Designing a minibinder against a TACK group hydrogenase maturation protease

Target, a hydrogenase maturation protease from the TACK group (possibly one domain of it): MVVSYPFKLRILIAGIGDLLRKDDGFGPRVIKKLEKLKLPDKVVVKDYGISCFELIFDLKDFDEVVFVDAVDFDGKVGEIRLFKPKARKMGKDEVVKSIKLSLHELELQGIIDLAYSLNVLPKKVLVVGCKPKDLGFGLDLSKEVEEAVDKAVKKIANEIVYFKKE

Starting binder: MRRRRSESDDERLEEIAEGIIDAAGRAVGITVEEAAEVFAEFRRRFGGGEEPAERFLRRFRRRNR

Computed backbone of the complex, before any changes:
């Protein structure tokens, strides 16, 4: 009997957002639920919050990254959309500025562009975005976004990372 | 508001700063002056002594001649 070696991907599921800004807490909330699941050893789930310096540093260790974030695309509040972002190469001065900004807060596209410009962005990048309703100060998700958290957890666990037989 | 950190936490933060600065040196050729600016901003945000920064910048200069 020939035993096939399983394909192993090093996958980072990275939550981004500010828990203090209502629906911007979507990513962190999804991460909190994913952390309770038994995931394959090659899958790392981490909440990066609003400080992206550690996220950018960690990216070099992964073959694939899935960003989980509130994204204001043209759609229905609470809609989950998967997309592959494009990355832009930045010049030296913009890289220096962006590294300094990463100590405070960068938007998702800024994180992607900086990581790409530093040659640390994984070759496979996916965004799991949720359309927010309200990004004001506050701790609670809107009802539509709260419901979307569970849907995103299922989509990531069942469709993206593939809980395959080991 | 200052947070209490262990010595291993300080080493982790320095590793992150150095790794990001080294990546910028390799990828876009930032100067020693620019690396110093970035490291100073990390120190302002997270703390750290002058000696680790000086050691790193000497190493960075050698690597990026």
């Amino acid at each position: 009997m020939v035993v096939s070696y399983p394909f192993k991907l090093r996958i980072l599921i990275a939550g981004i957002g500010d828990l203090l800004r209502k629906d911007d807490g979507f990513g962190p909330r999804v991460i909190k639920k994913l952390e309770k699941l038994k995931l394959p050893d090659k899958v790392v789930v981490k909440d990066y919050g609003i400080s992206c310096f550690e996220l950018i540093f960690d990216l070099k260790d992964f073959d694939e990254v899935v960003f989980v974030d509130a994204v204001d695309f043209d759609g229905k509040v609470g809609e989950i959309r998967l997309f592959k972002p494009k990355a832009r190469k930045m010049g030296k001065d913009e890289v220096v500025k962006s590294i300094k900004l990463s100590l405070h807060e960068l938007e998702l596209q800024g994180i992607i562009d900086l990581a790409y410009s530093l040659n640390v962005l994984p070759k496979k990048v996916l965004v799991v975005g949720c359309k927010p309703k309200d990004l004001g100060f506050g701790l609670d998700l809107s009802k539509e976004v709260e419901e979307a958290v569970d849907k995103a957890v299922k989509k990531i666990a069942n469709e993206i990372v593939y809980f395959k037989k080991e | 508001m200052r947070r209490r950190r262990s010595e291993s936490d300080d080493e982790r933060l320095e590793e992150i700063a150095e790794g990001i600065i080294d990546a910028a040196g390799r990828a876009v050729g930032i100067t020693v002056e620019e690396a110093a600016e970035v490291f100073a901003e990390f120190r302002r945000r997270f703390g750290g002594g002058e000696e680790p920064a000086e050691r790193f910048l000497r190493r960075f200069r050698r690597r990026n001649r």

All structures and binding outcomes here come from computational prediction, not measurement.

Mutant 1. Would E15I+V28K make the binder better? Prediction: probably not; it looks far worse. Both sites lie in the binder's first helix. E15 rests against target F57, which I15 only grazes. V28 sits against target K92 and V95; K28 keeps both, reaches target S117 and hydrogen-bonds to the backbone of target M90. The pose shifts, and binder R12 loses target F57 and its salt bridge to target D58. Placing a positive charge beside target K92 may be costly, but neither substitution is tested alone.

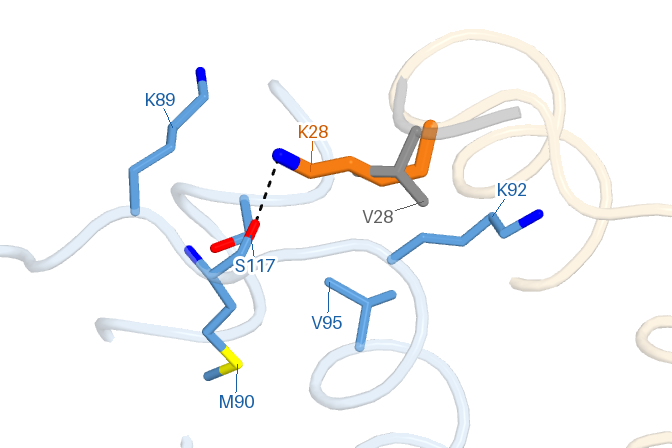
V28K near target M90, K92, V95 and S117, with the old side chain gray, the new one orange and target residues blue. Throughout, dashed lines are the polar contacts of just the one model drawn; the text follows the consensus of the predictions, so the two can differ.

Mutant 2. Is E15Q+I20Q a gain, a loss or neutral for binding? Prediction: a large loss. In the starting design, still the current lead, I20 of the first helix nestles against target F53, F57 and I99. The mutant cannot be placed reliably on the target, so its contacts are unknown. A polar amide probably suits that hydrophobic patch poorly, though E15Q may contribute.

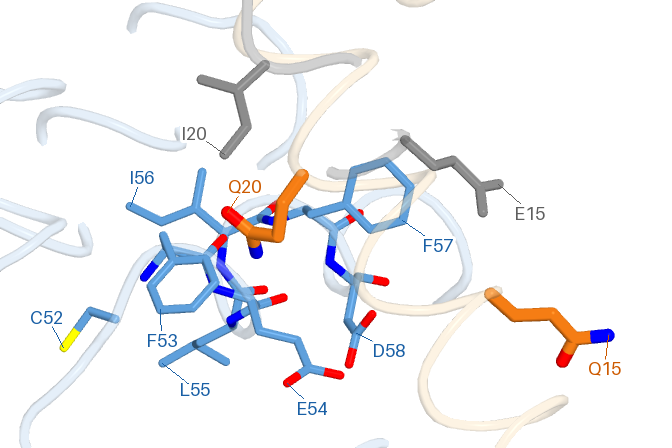
E15Q+I20Q laid onto the earlier design's pose, near target F53, E54, F57 and D58.

Mutant 3. Does V38I weaken or strengthen association with the target? Prediction: it does neither. V38, in the second helix, only just reaches target V96 and I99. Isoleucine's extra carbon brings it snugly against both, but closer contact brings no clear benefit here.

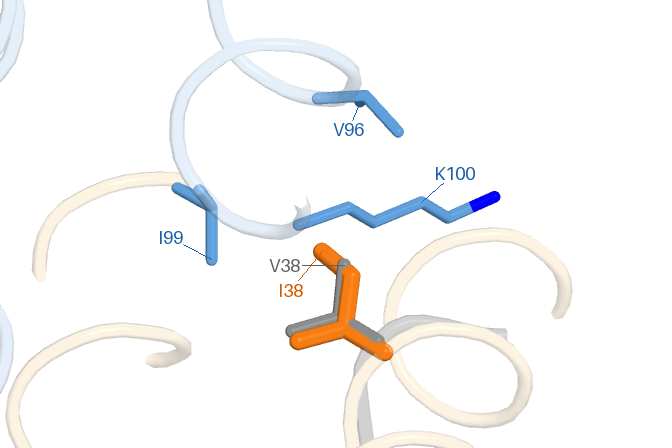
V38I beside target V96, I99 and K100.

Mutant 4. Would A24L+F46Y improve the binder? Prediction: probably not; it looks much worse. In the first helix, A24 brushes target V95, I99 and L118, while L24 presses against these and target V96. In the second, F46 lies against target L103, whereas Y46 only skims target S51, F53 and H104. Binder I20, V28 and I30 lose contact with target I99, V95 and K92, respectively. Leucine may wedge its neighbors away, or tyrosine's hydroxyl may fit poorly; the pair leaves this unresolved.

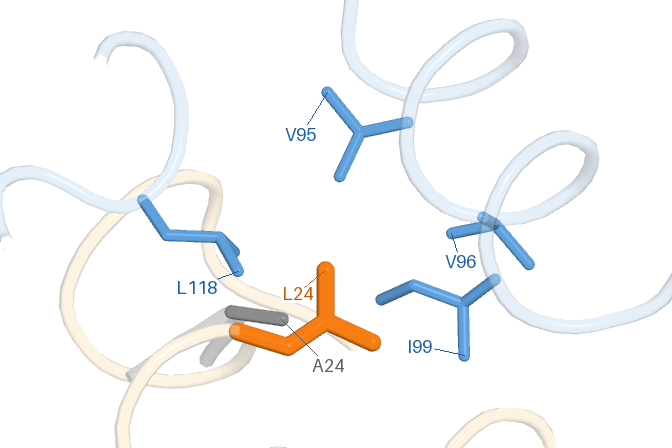
A24L among target V95, V96, I99 and L118.

Mutant 5. How should E34D be labelled: gain, loss or neutral? Prediction: neutral. E34, in the second helix, touches target V96 and forms a salt bridge with target K92, but also lies near the negative target D93. The shorter aspartate keeps only V96, which binder I30 now also contacts. Losing an attraction and a repulsion together may roughly cancel.

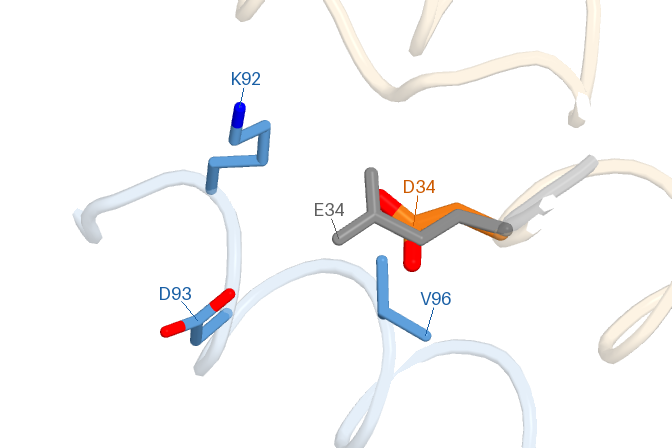
E34D near target K92, D93 and V96.

Mutant 6. Does A23D+E41K strengthen or weaken the association? Prediction: it weakens it. A23, in the first helix, lightly touches target L118; D23 sits closer and forms a salt bridge with target K60. In the second helix, K41 keeps E41's contact with target L103 and adds target K100. The added contacts do not explain the decline, though a carboxylate against leucine, or one lysine beside another, could be unfavorable.

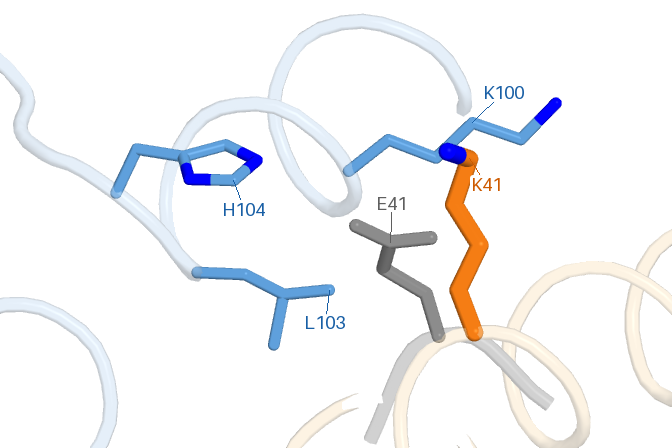
E41K near target K100, L103 and H104.

Mutant 7. Would V38I+R55E make a better binder? Prediction: probably not; it looks unchanged. I38 again fits against target V96 and I99. Position 55, in the third helix, has no lasting contact with the target as either residue, which may be why reversing its charge matters little.

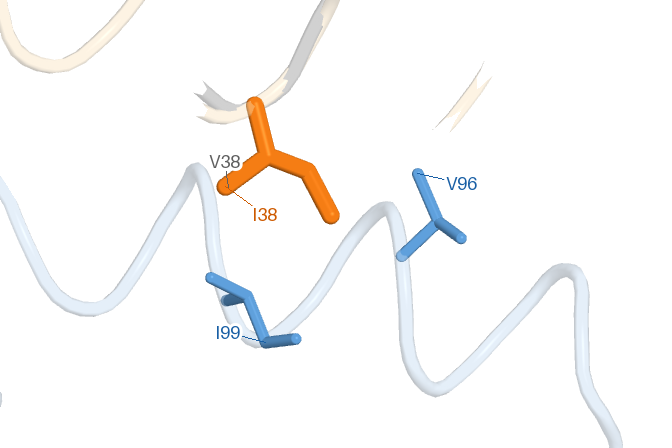
V38I next to target V96 and I99.

Mutant 8. Is E15R+V38I a gain, a loss or neutral? Prediction: a gain, and this mutant becomes the current lead. I38 settles against target V96 and I99, while R15 has only a glancing contact with target F57, weaker than E15's. Binder R12 loses target F57 and D58, as in mutant 1. Because V38I alone is neutral, the gain appears to need E15R, by itself or together with I38. The contacts do not show why.

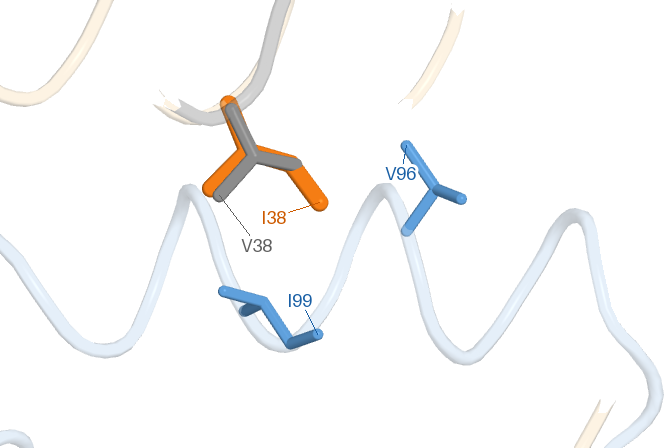
V38I with target V96 and I99.

Mutant 9. Does A17I weaken or strengthen the association? Prediction: it strengthens it, and A17I joins E15R+V38I in the current lead. A17, in the first helix, makes no steady contact with the target, while I17 just reaches target I99 and L103. The larger hydrophobic side chain may fill space at the edge of this patch or brace the binder's helices, although such light contact is an incomplete explanation.

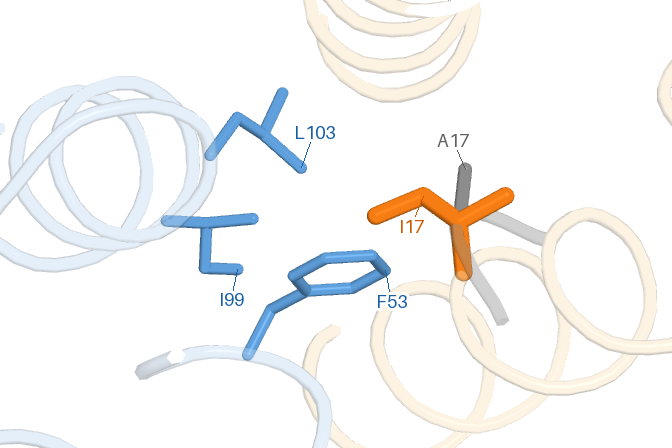
A17I near target F53, I99 and L103.

Mutant 10. Would S8A make the binder better? Prediction: probably not; it looks about the same. Position 8 lies in the loop before the first helix, and neither serine nor alanine engages the target. Binder I38 picks up a contact with target K100, without evident benefit.

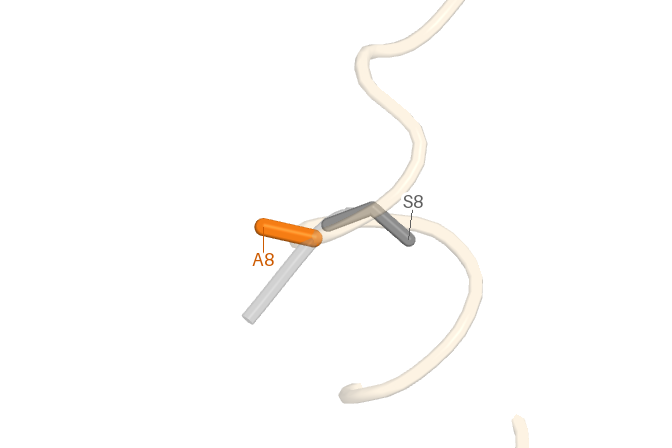
S8A, with no target residue close enough to draw.

Mutant 11. Which label fits I20D: gain, loss or neutral? Prediction: a large loss. The substitution removes isoleucine from target F53, F57 and I99, and no dependable binding arrangement emerges. Burying a charge among hydrophobic side chains is costly. This single substitution, consistent with mutant 2, suggests that position 20 needs a nonpolar residue.

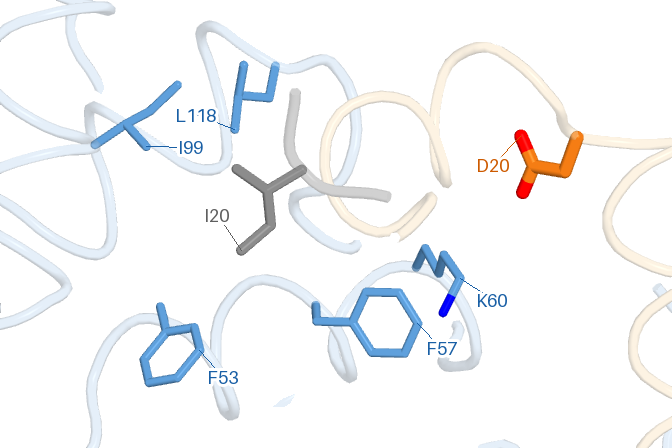
I20D laid onto the earlier design's pose, near target F53, F57, K60, I99 and L118.

Mutant 12. Does S8A+E34D strengthen or weaken the association? Prediction: it does neither. A8 stays clear of the target. This time D34 keeps the salt bridge to target K92, along with target V96, and avoids target D93. Since E34D is neutral with or without that bridge, the bridge seems not to be decisive.

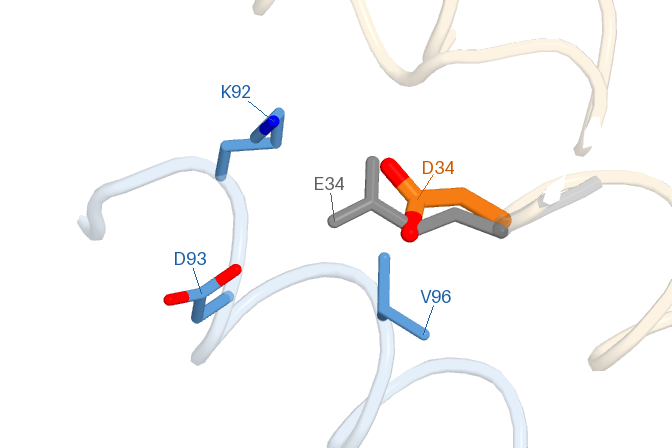
E34D beside target K92, D93 and V96.

Mutant 13. Would D10M improve the binder? Prediction: probably not; it looks unchanged. Position 10, early in the first helix, has no sustained target contact before or after, so methionine's hydrophobic side chain presumably finds nothing there to cover.

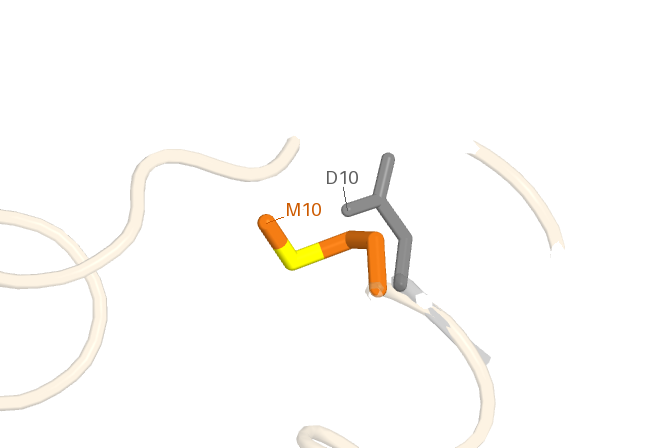
D10M, with no target residue near enough to show.

Mutant 14. Is I17L+R45Q a gain, a loss or neutral? Prediction: a loss. L17 lies against target F53 instead of reaching toward target I99 and L103. R45, in the second helix, touches target H104 and hydrogen-bonds to the backbone of target L103; the shorter Q45 still touches H104 but bonds to it instead. Either the altered hydrophobic shape or the lost backbone bond could be responsible.

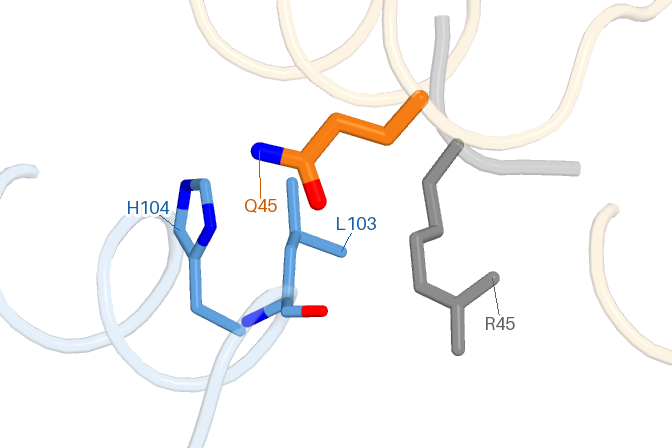
R45Q near target L103 and H104.

Mutant 15. Does I16A+F46L weaken or strengthen the association? Prediction: it weakens it. I16, in the first helix, spans target F53, E54 and F57, while A16 keeps only the aromatic rings. F46 contacts target F53 and L103 in the current lead, but L46 loses L103. Binder R12 also comes near the like-charged target K46. Smaller side chains probably cover the hydrophobic surface less well, though their separate effects are unknown.

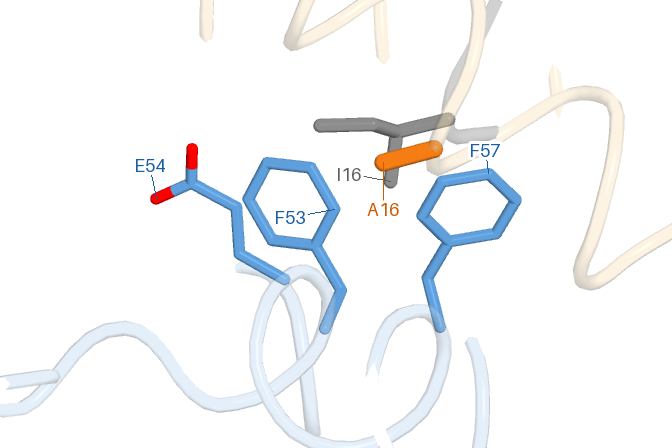
I16A beside target F53, E54 and F57.

Mutant 16. Would E7P make the binder better? Prediction: probably not; it looks much the same. Proline restricts the backbone, but this loop position makes no regular contact with the target as either residue, and it appears to tolerate the change.

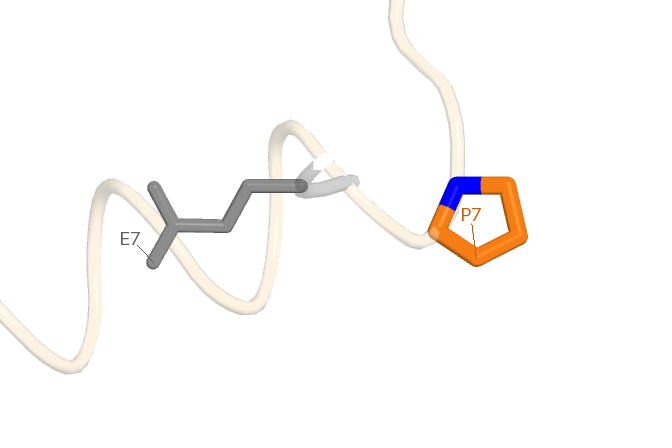
E7P, with the old binder laid onto the new pose and no target residue close enough to draw.

The best design overall is mutant 9, carrying E15R+A17I+V38I. It is predicted to bind better than the starting design, with a confidently modelled interface.

Final binder: MRRRRSESDDERLERIIEGIIDAAGRAVGITVEEAAEIFAEFRRRFGGGEEPAERFLRRFRRRNR

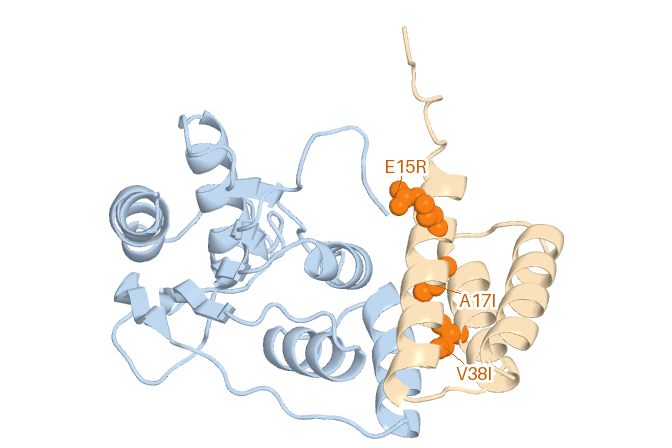
The whole final complex, with the target pale blue, the binder pale orange and side chains that differ from the start as orange spheres.

The predictions favor a binder that covers the target's hydrophobic surface with nonpolar side chains from its first two helices. Binder I20, against target F53, F57 and I99, has the clearest support. Binder L13, I16, F42 and F46 extend the coverage across target F53, F57 and L103, while binder A27, V28 and I38 meet target L118, V95 and V96. Isoleucine is favored over alanine at binder position 17, as is arginine at 15 in the company of I38.

Around this core, the favored design pairs binder R12 with target E54, binder E34 with target K92 and binder E37 with target K100, and binder R45 hydrogen-bonds to the backbone of target L103. Aspartate serves about equally well at 34, and the substitutions tried at binder positions 7, 8, 10 and 55 matter little.

Above all, the predictions argue against a charged or polar residue at binder position 20. With less certainty, because they appear only in pairs, they also disfavor lysine at 28 or 41, aspartate at 23, leucine at 17 or 24, alanine at 16, and replacing R45 or F46. Added contacts alone are no guarantee of better predicted binding.